# Redesigning a minibinder for SpoVG

The target was the septation regulator SpoVG from Eubacteriales.

Target sequence: MEITNIRIRKLYEESRLKALVSVTLGQELAIHDIKVIQGPQRLFVAMPSRKDENGVFRDIIHPISQQTREQLEEAVLLAYEEEKAANDLLKSNF

Starting binder: NKKKMKKKEYEEEFKKYLKKLKKASKKEAEKIFDEFLDEFGEEFPELINEFADAFEKKIEAQE

Predicted structure:
């Protein structure tokens, strides 16, 4: 399954939560509420979750294979960096 | 720097962080998130994902 679109829905500037992201798989499935988070040494990607009947949040969608996990994370982080760079450029006087 | 904690100890610490987060203001929540990420790092990704979702809901609230 191929990632066919990535959209940065919201950028945060003063938070370890950096972005809300949507991706499209195979031009047929959209995943919303993916998060970019600043960990202690790197950015990483958190999948959307929901509260179960015991009040515990669990991922409702996630990559199963390591290859897919790495591809998804790399693609999302690249899209985030591009959007942030574009946004930072717009904020500068030049 | 420290020896790994047992899983039960991680779950107890996670619950303490969640309780602190639920009581926090938005600004306090940012500090709590920083501390949580520094302590847990990448060691328990399912716990990190759960905490990040709770954090996102806290900062998106109308407070």
């Amino acid at each position: 399954m191929e990632i066919t679109n990535i959209r940065i829905r919201k950028l945060y500037e003063e938070s370890r939560l950096k972005a809300l992201v949507s991706v499209t798989l195979g031009q047929e499935l959209a995943i919303h509420d993916i998060k970019v988070i600043q960990g202690p040494q790197r950015l990483f990607v958190a999948m959307p979750s929901r509260k179960d009947e015991n009040g515990v949040f669990r991922d409702i969608i996630h990559p199963i294979s390591q290859q897919t996990r790495e591809q998804l994370e790399e693609a999302v982080l690249l899209a985030y960096e591009e959007e942030k760079a574009a946004n930072d450029l717009l904020k500068s006087n030049f | 720097n420290k020896k790994k904690m047992k899983k039960k100890e991680y779950e107890e610490e996670f619950k303490k962080y969640l309780k602190k987060l639920k009581k926090a203001s938005k600004k306090e929540a940012e500090k709590i998130f920083d501390e949580f990420l520094d302590e847990f790092g990448e060691e328990f990704p399912e716990l990190i994902n759960e905490f990040a979702d709770a954090f996102e809901k806290k900062i998106e609230a109308q407070e």

Every structure and outcome here was computed rather than measured, with each effect judged from a predicted interface.

## Phe33 to Leu and Asn49 to His

In the starting binder, Phe33 rested against the target's Arg16 and Ile37, while Asn49 touched its Ala46 and hydrogen-bonded to its Asp59. Together, the two changes tightened predicted binding, and both were kept.

Leu33 retained only the Arg16 contact. His49 hydrogen-bonded to the target backbone at Asp33, Met47 and Ser49 and nestled against Lys35, Ala46, Met47 and Pro48. That network plausibly helped, though neither change was tested alone.

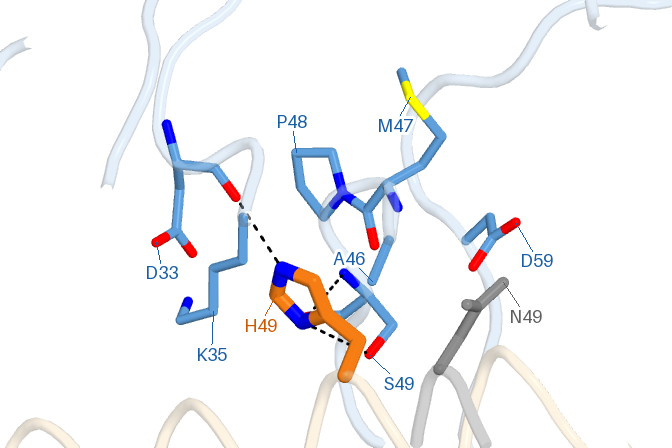
Asn49 to His, with the old side chain gray, the new one orange, and target residues including Asp33, Met47 and Ser49 blue. Only one of the repeated predictions is pictured each time, with dashes for its possible hydrogen bonds; the text counts only contacts that most of the models share.

## Glu46 to Pro and Glu56 to Asp

The binder's Glu46 lay against target Phe57 and Arg58, with a backbone hydrogen bond to Ser49. Its Glu56 touched target Leu20 and paired with Lys35, close to the negatively charged Asp33. Predicted binding improved, and both changes were carried forward.

Pro46 preserved the old contacts and may have steadied the start of the third helix. Asp56 found new target partners: a salt bridge to Lys10, a hydrogen bond to Tyr12 and packing against Tyr12 and Leu17. Leaving a like charge behind may also have helped.

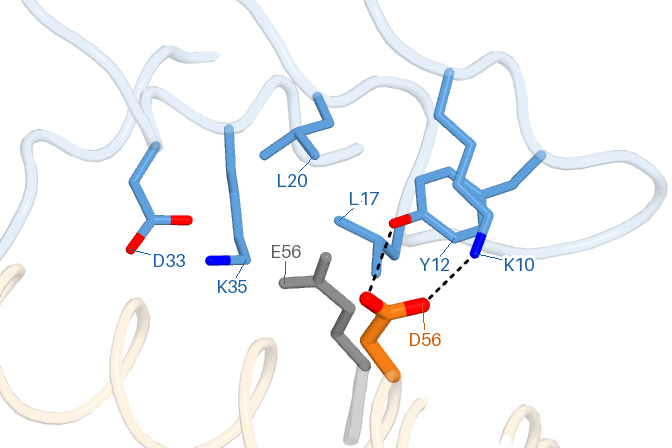
Glu56 to Asp, with target Lys10, Tyr12, Asp33 and Lys35.

## Leu33 to Lys and Asp56 to Pro

Binder Leu33 leaned on target Arg16, and Asp56 held the target's Lys10, Tyr12 and Leu17. This pair was severely detrimental to modelled binding and was dropped.

The candidate could not be placed reliably on the target. Proline within a helix can disrupt its backbone, and here it also removed an acid, but Lys33 may share the blame.

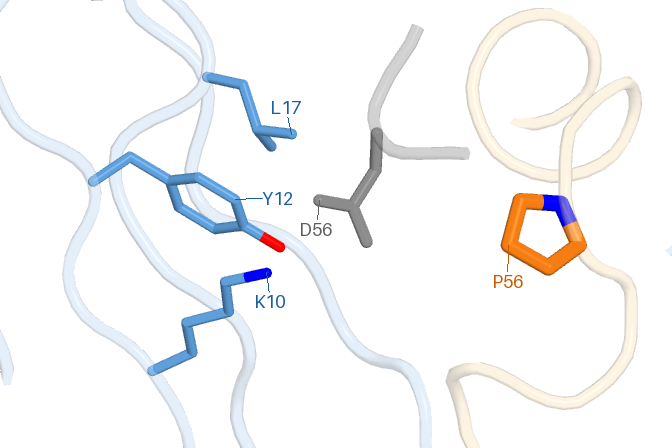
Asp56 to Pro, laid onto the earlier design's pose beside target Lys10, Tyr12 and Leu17.

## Phe55 to Leu

Phe55, on the binder's third helix, packed against target Leu17. With leucine there, predicted affinity was lower than in the best design so far, so phenylalanine stayed.

Leu55 only grazed target Ser15 and Leu17. The smaller side chain probably lacked the reach to cover this loop.

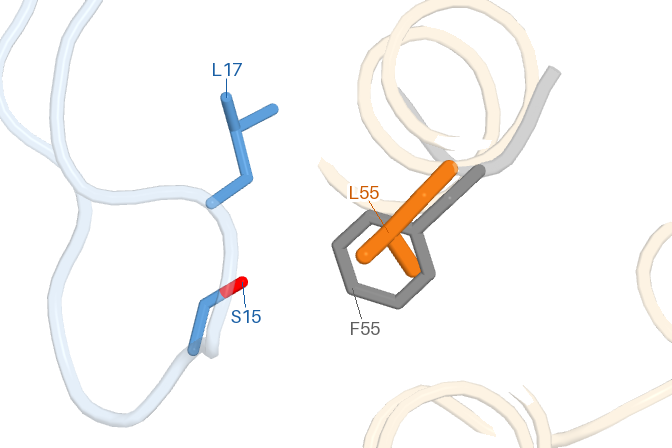
Phe55 to Leu, with target Ser15 and Leu17.

## Gly41 to Met and His49 to Ile

Gly41, in a binder loop, brushed target Pro40 and Phe44, while His49 hydrogen-bonded to the target's Lys35, Ser49 and Asp33 backbone. Computed recognition of the target was far poorer, and the candidate was discarded.

No trustworthy binding arrangement emerged. Isoleucine's side chain cannot form histidine's hydrogen bonds, a likely cost, although replacing the flexible glycine could also have mattered.

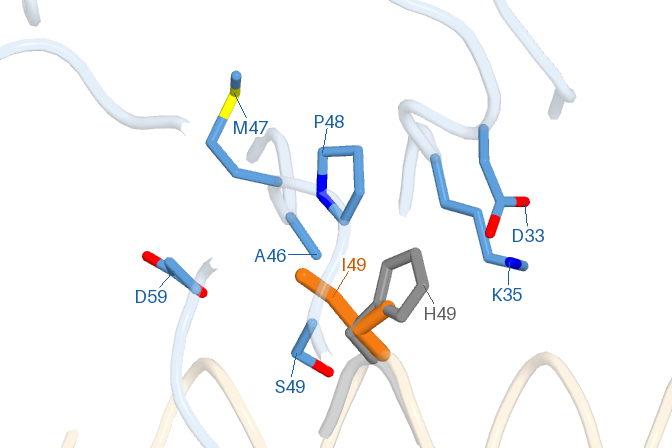
His49 to Ile, laid onto the earlier design's pose near target Asp33, Lys35 and Ser49.

## Glu30 to Lys

Glu30, on the binder's second helix, made only glancing contact with target Glu14. Modelled in the complex, the lysine candidate appeared to bind more strongly and became the best design so far.

Lys30 lightly touched target Glu13 and Glu14, and binder Phe55 gained contact with target Ser15. A positive charge probably suited this acidic loop better.

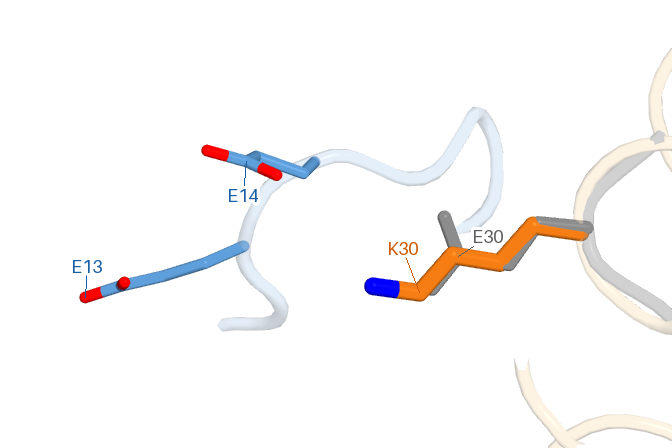
Glu30 to Lys, with target Glu13 and Glu14.

## Gly41 to Pro and Pro45 to Ser

Binder Gly41 skimmed target Pro40 and Phe44, while Pro45 had no consistent partner. Built into the best design so far, these changes strengthened predicted binding and were retained.

Pro41 made no lasting contact, and Ser45 just reached target Val45, Ala46 and Met47. Elsewhere, binder Ile48 gained packing against target Ile37, and binder Ala52 against target Leu17. The pair may have reshaped the turn and reseated the third helix.

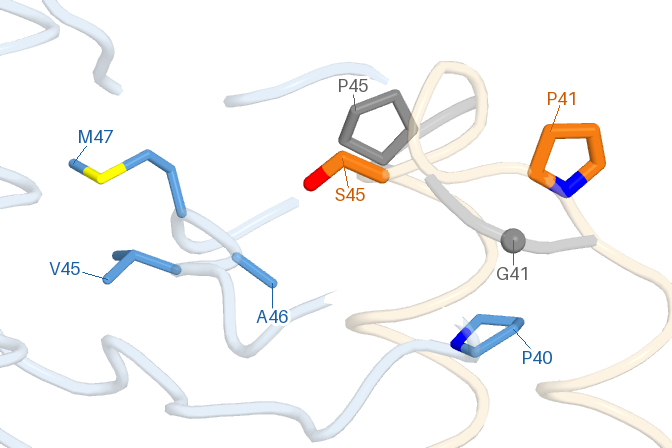
Pro45 to Ser and Gly41 to Pro, with target Pro40, Val45, Ala46 and Met47.

## Lys7 to Ala

Lys7, on the binder's first helix, had no stable contact with the target. Alanine was neutral for predicted binding and was not adopted.

Ala7 found no partner either, consistent with a position that contributed little.

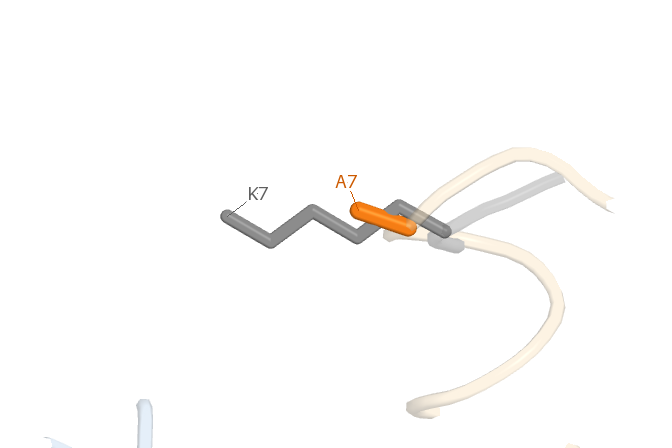
Lys7 to Ala, with no target residue close enough to draw.

## Glu50 to Ala

The binder's Glu50 lay against target Phe57. Expected affinity was higher with alanine, and the change was kept.

Ala50 touched the same ring, so the contacts alone did not explain the gain. A small nonpolar group may be a better neighbor for it than a charged one.

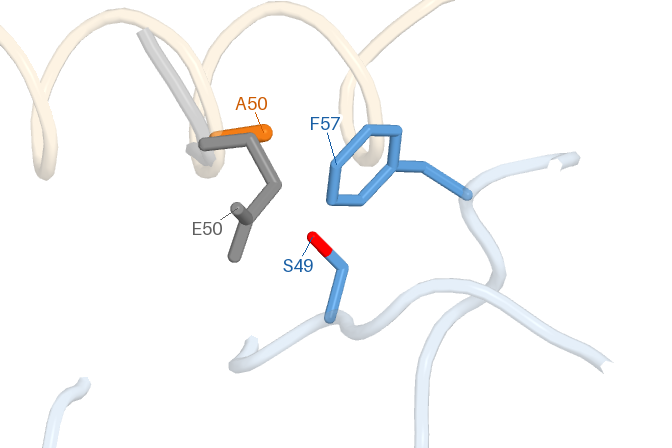
Glu50 to Ala, with target Ser49 and Phe57.

## Ser45 to Leu

Binder Ser45 sat at the fringe of target Val45, Ala46 and Met47. In the leucine candidate, modelled recognition was poorer, so serine remained.

Leu45 did pack against target Phe44 and Ala46, but extra contact is no guarantee of a better interface. Serine may simply have suited the start of the helix better.

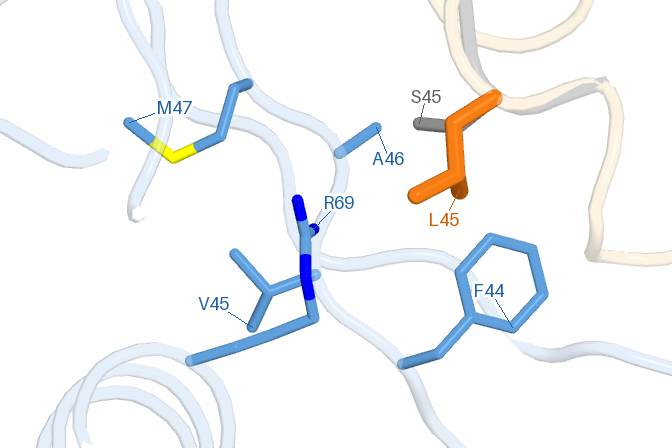
Ser45 to Leu, with target Phe44, Val45, Ala46 and Met47.

## Glu13 to Val and Phe55 to Val

The binder's Glu13 had no regular partner, while its Phe55 covered target Ser15 and Leu17. The modelled candidate looked like a weaker binder and was set aside.

Neither valine held a target contact. Losing the ring was the likelier cause, given the earlier leucine result, though the two changes were not separated.

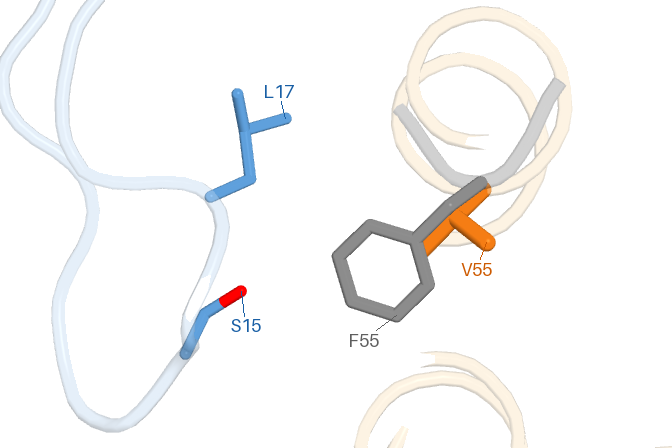
Phe55 to Val, with target Ser15 and Leu17.

## Lys7 to Ala and Asp53 to Thr

Binder Lys7 now sat near the like-charged target Arg58. Binder Asp53 formed a salt bridge with target Lys35, close to the acidic Asp33. Introducing both changes preserved predicted binding, and neither was taken up.

Ala7 made no steady contact, and Thr53 hydrogen-bonded to target Lys35. Reduced repulsion may have offset the lost salt bridge.

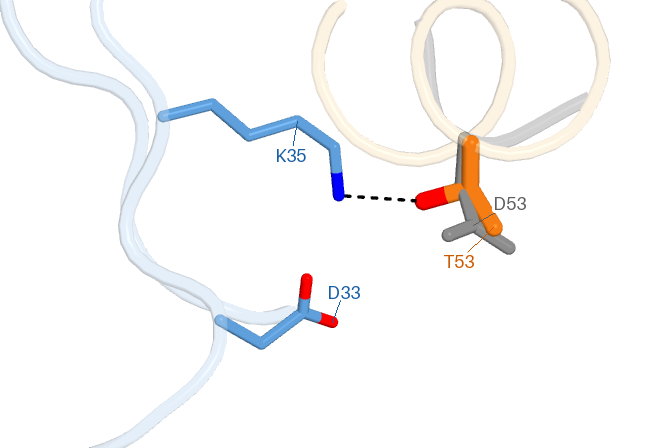
Asp53 to Thr, with target Asp33 and Lys35.

## Leu37 to Thr and Ala50 to Met

Binder Leu37 rested on target Arg16 and Ile37, and binder Ala50 on target Phe57. Computed binding was reduced after these changes, and both were dropped.

Thr37 hydrogen-bonded to Arg16 but lost the nonpolar packing. Met50 spread across target Ser49, Arg50 and Phe57, while binder Pro46 lost its backbone hydrogen bond to Ser49. Either change could have been responsible.

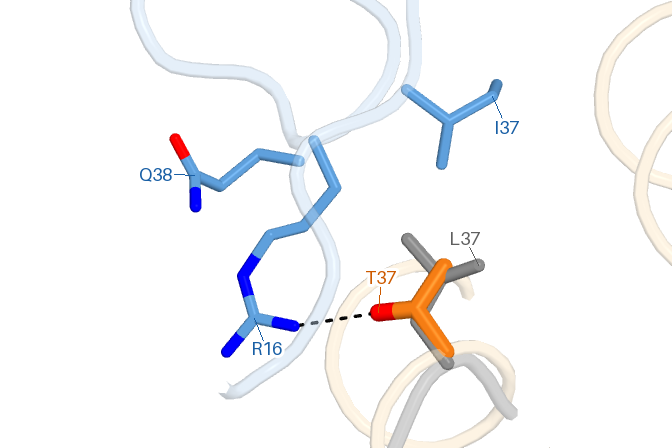
Leu37 to Thr, with target Arg16, Ile37 and Gln38.

## Asp56 to Lys

Binder Asp56 paired with target Lys10 and hydrogen-bonded to Tyr12. Reversing its charge was highly detrimental to predicted binding, so aspartate stayed.

The prediction gave no dependable placement for this candidate. Lysine probably turned the attraction to target Lys10 into repulsion.

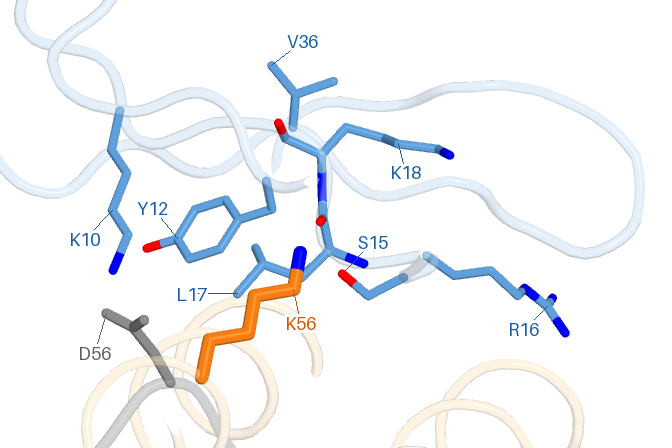
Asp56 to Lys, laid onto the earlier design's pose near target Lys10, Tyr12 and Leu17.

## Leu33 to Ala and Glu60 to Lys

By now, binder Leu33 only brushed target Ser15, Arg16 and Leu17, while binder Glu60 formed a salt bridge with target Lys10. Predicted affinity was lower, and the pair was not kept.

Ala33 had no persistent contact, and Lys60 scarcely reached Lys10. The lost salt bridge is a plausible cause, though trimming leucine may have contributed.

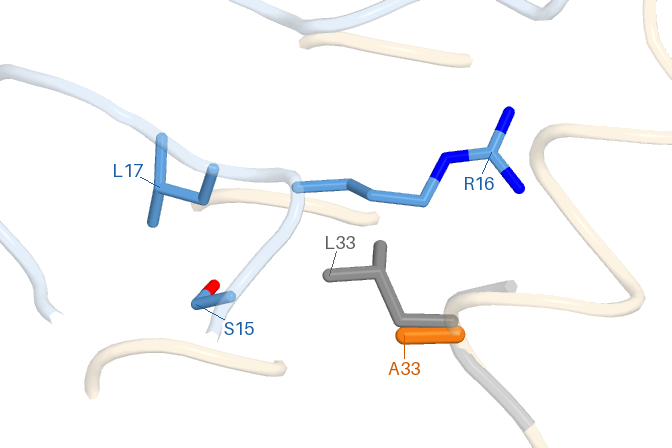
Leu33 to Ala, with target Ser15, Arg16 and Leu17.

## Asp53 to Lys and Phe55 to Tyr

Binder Asp53 faced target Asp33 and Lys35, and binder Phe55 lay on target Ser15 and Leu17. Modelled recognition roughly equalled that of the best design so far, which stayed unchanged.

Lys53 made only faint contact with Asp33 and Lys35, while Tyr55 still packed against Leu17. The retained ring probably did much the same job, and either charge at position 53 would meet both attraction and repulsion.

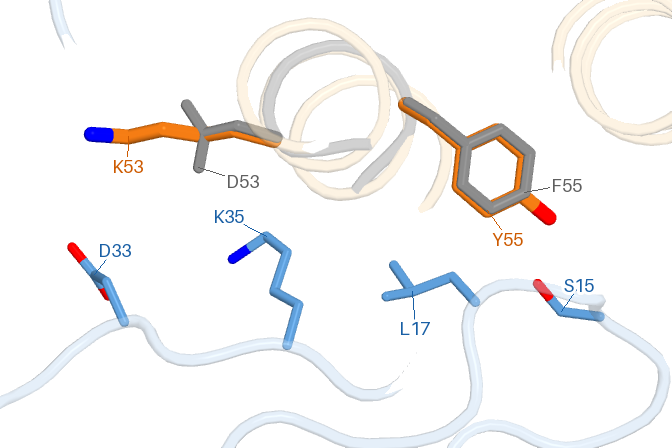
Phe55 to Tyr and Asp53 to Lys, with target Ser15, Leu17, Asp33 and Lys35.

## Asp53 to Thr

Binder Asp53 still bridged to target Lys35 beside Asp33. Modelled with threonine as its only change, the candidate seemed to bind about as well, and aspartate was retained.

Thr53 again hydrogen-bonded to Lys35, suggesting that this position did not require a charge.

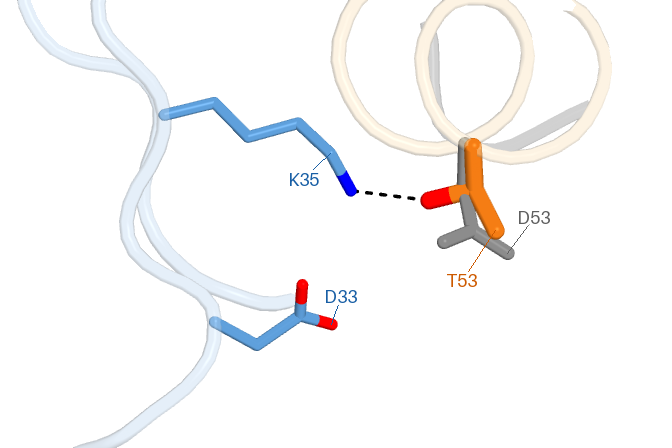
Asp53 to Thr, beside target Asp33 and Lys35.

## The final design

The best design overall carried Glu30 to Lys, Phe33 to Leu, Gly41 to Pro, Pro45 to Ser, Glu46 to Pro, Asn49 to His, Glu50 to Ala and Glu56 to Asp. Its predicted binding was far better than the starting binder's, with a confidently modelled interface.

Final sequence: NKKKMKKKEYEEEFKKYLKKLKKASKKEAKKILDEFLDEFPEEFSPLIHAFADAFDKKIEAQE

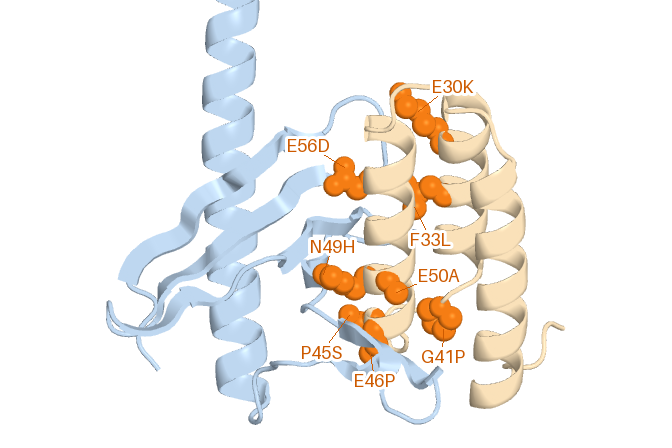
The final complex, with the target pale blue, the binder pale orange and side chains that differ from the start as orange spheres.

## What SpoVG wants from a binder

The predictions favor an interface carried mainly by the binder's third helix. They support aspartate at 56 for target Lys10 and Tyr12, and an aromatic ring at 55 over target Leu17. Alanine at 50 suits target Phe57 better than glutamate does. With less certainty, because the evidence came from paired changes, they favor histidine at 49 for hydrogen bonds to the target backbone and glutamate at 60 for target Lys10.

On the second helix, they favor lysine at 30 near target Glu13 and Glu14, and probably leucine at 37 against target Arg16 and Ile37. Binder Pro41, Ser45 and Pro46 appear to suit the junction between the helices, while positions 7 and 53 tolerated the replacements tried.

The predictions argue against lysine and probably proline at 56, smaller aliphatic side chains at 55, leucine at 45 and, more tentatively, a side chain at 49 that cannot form hydrogen bonds.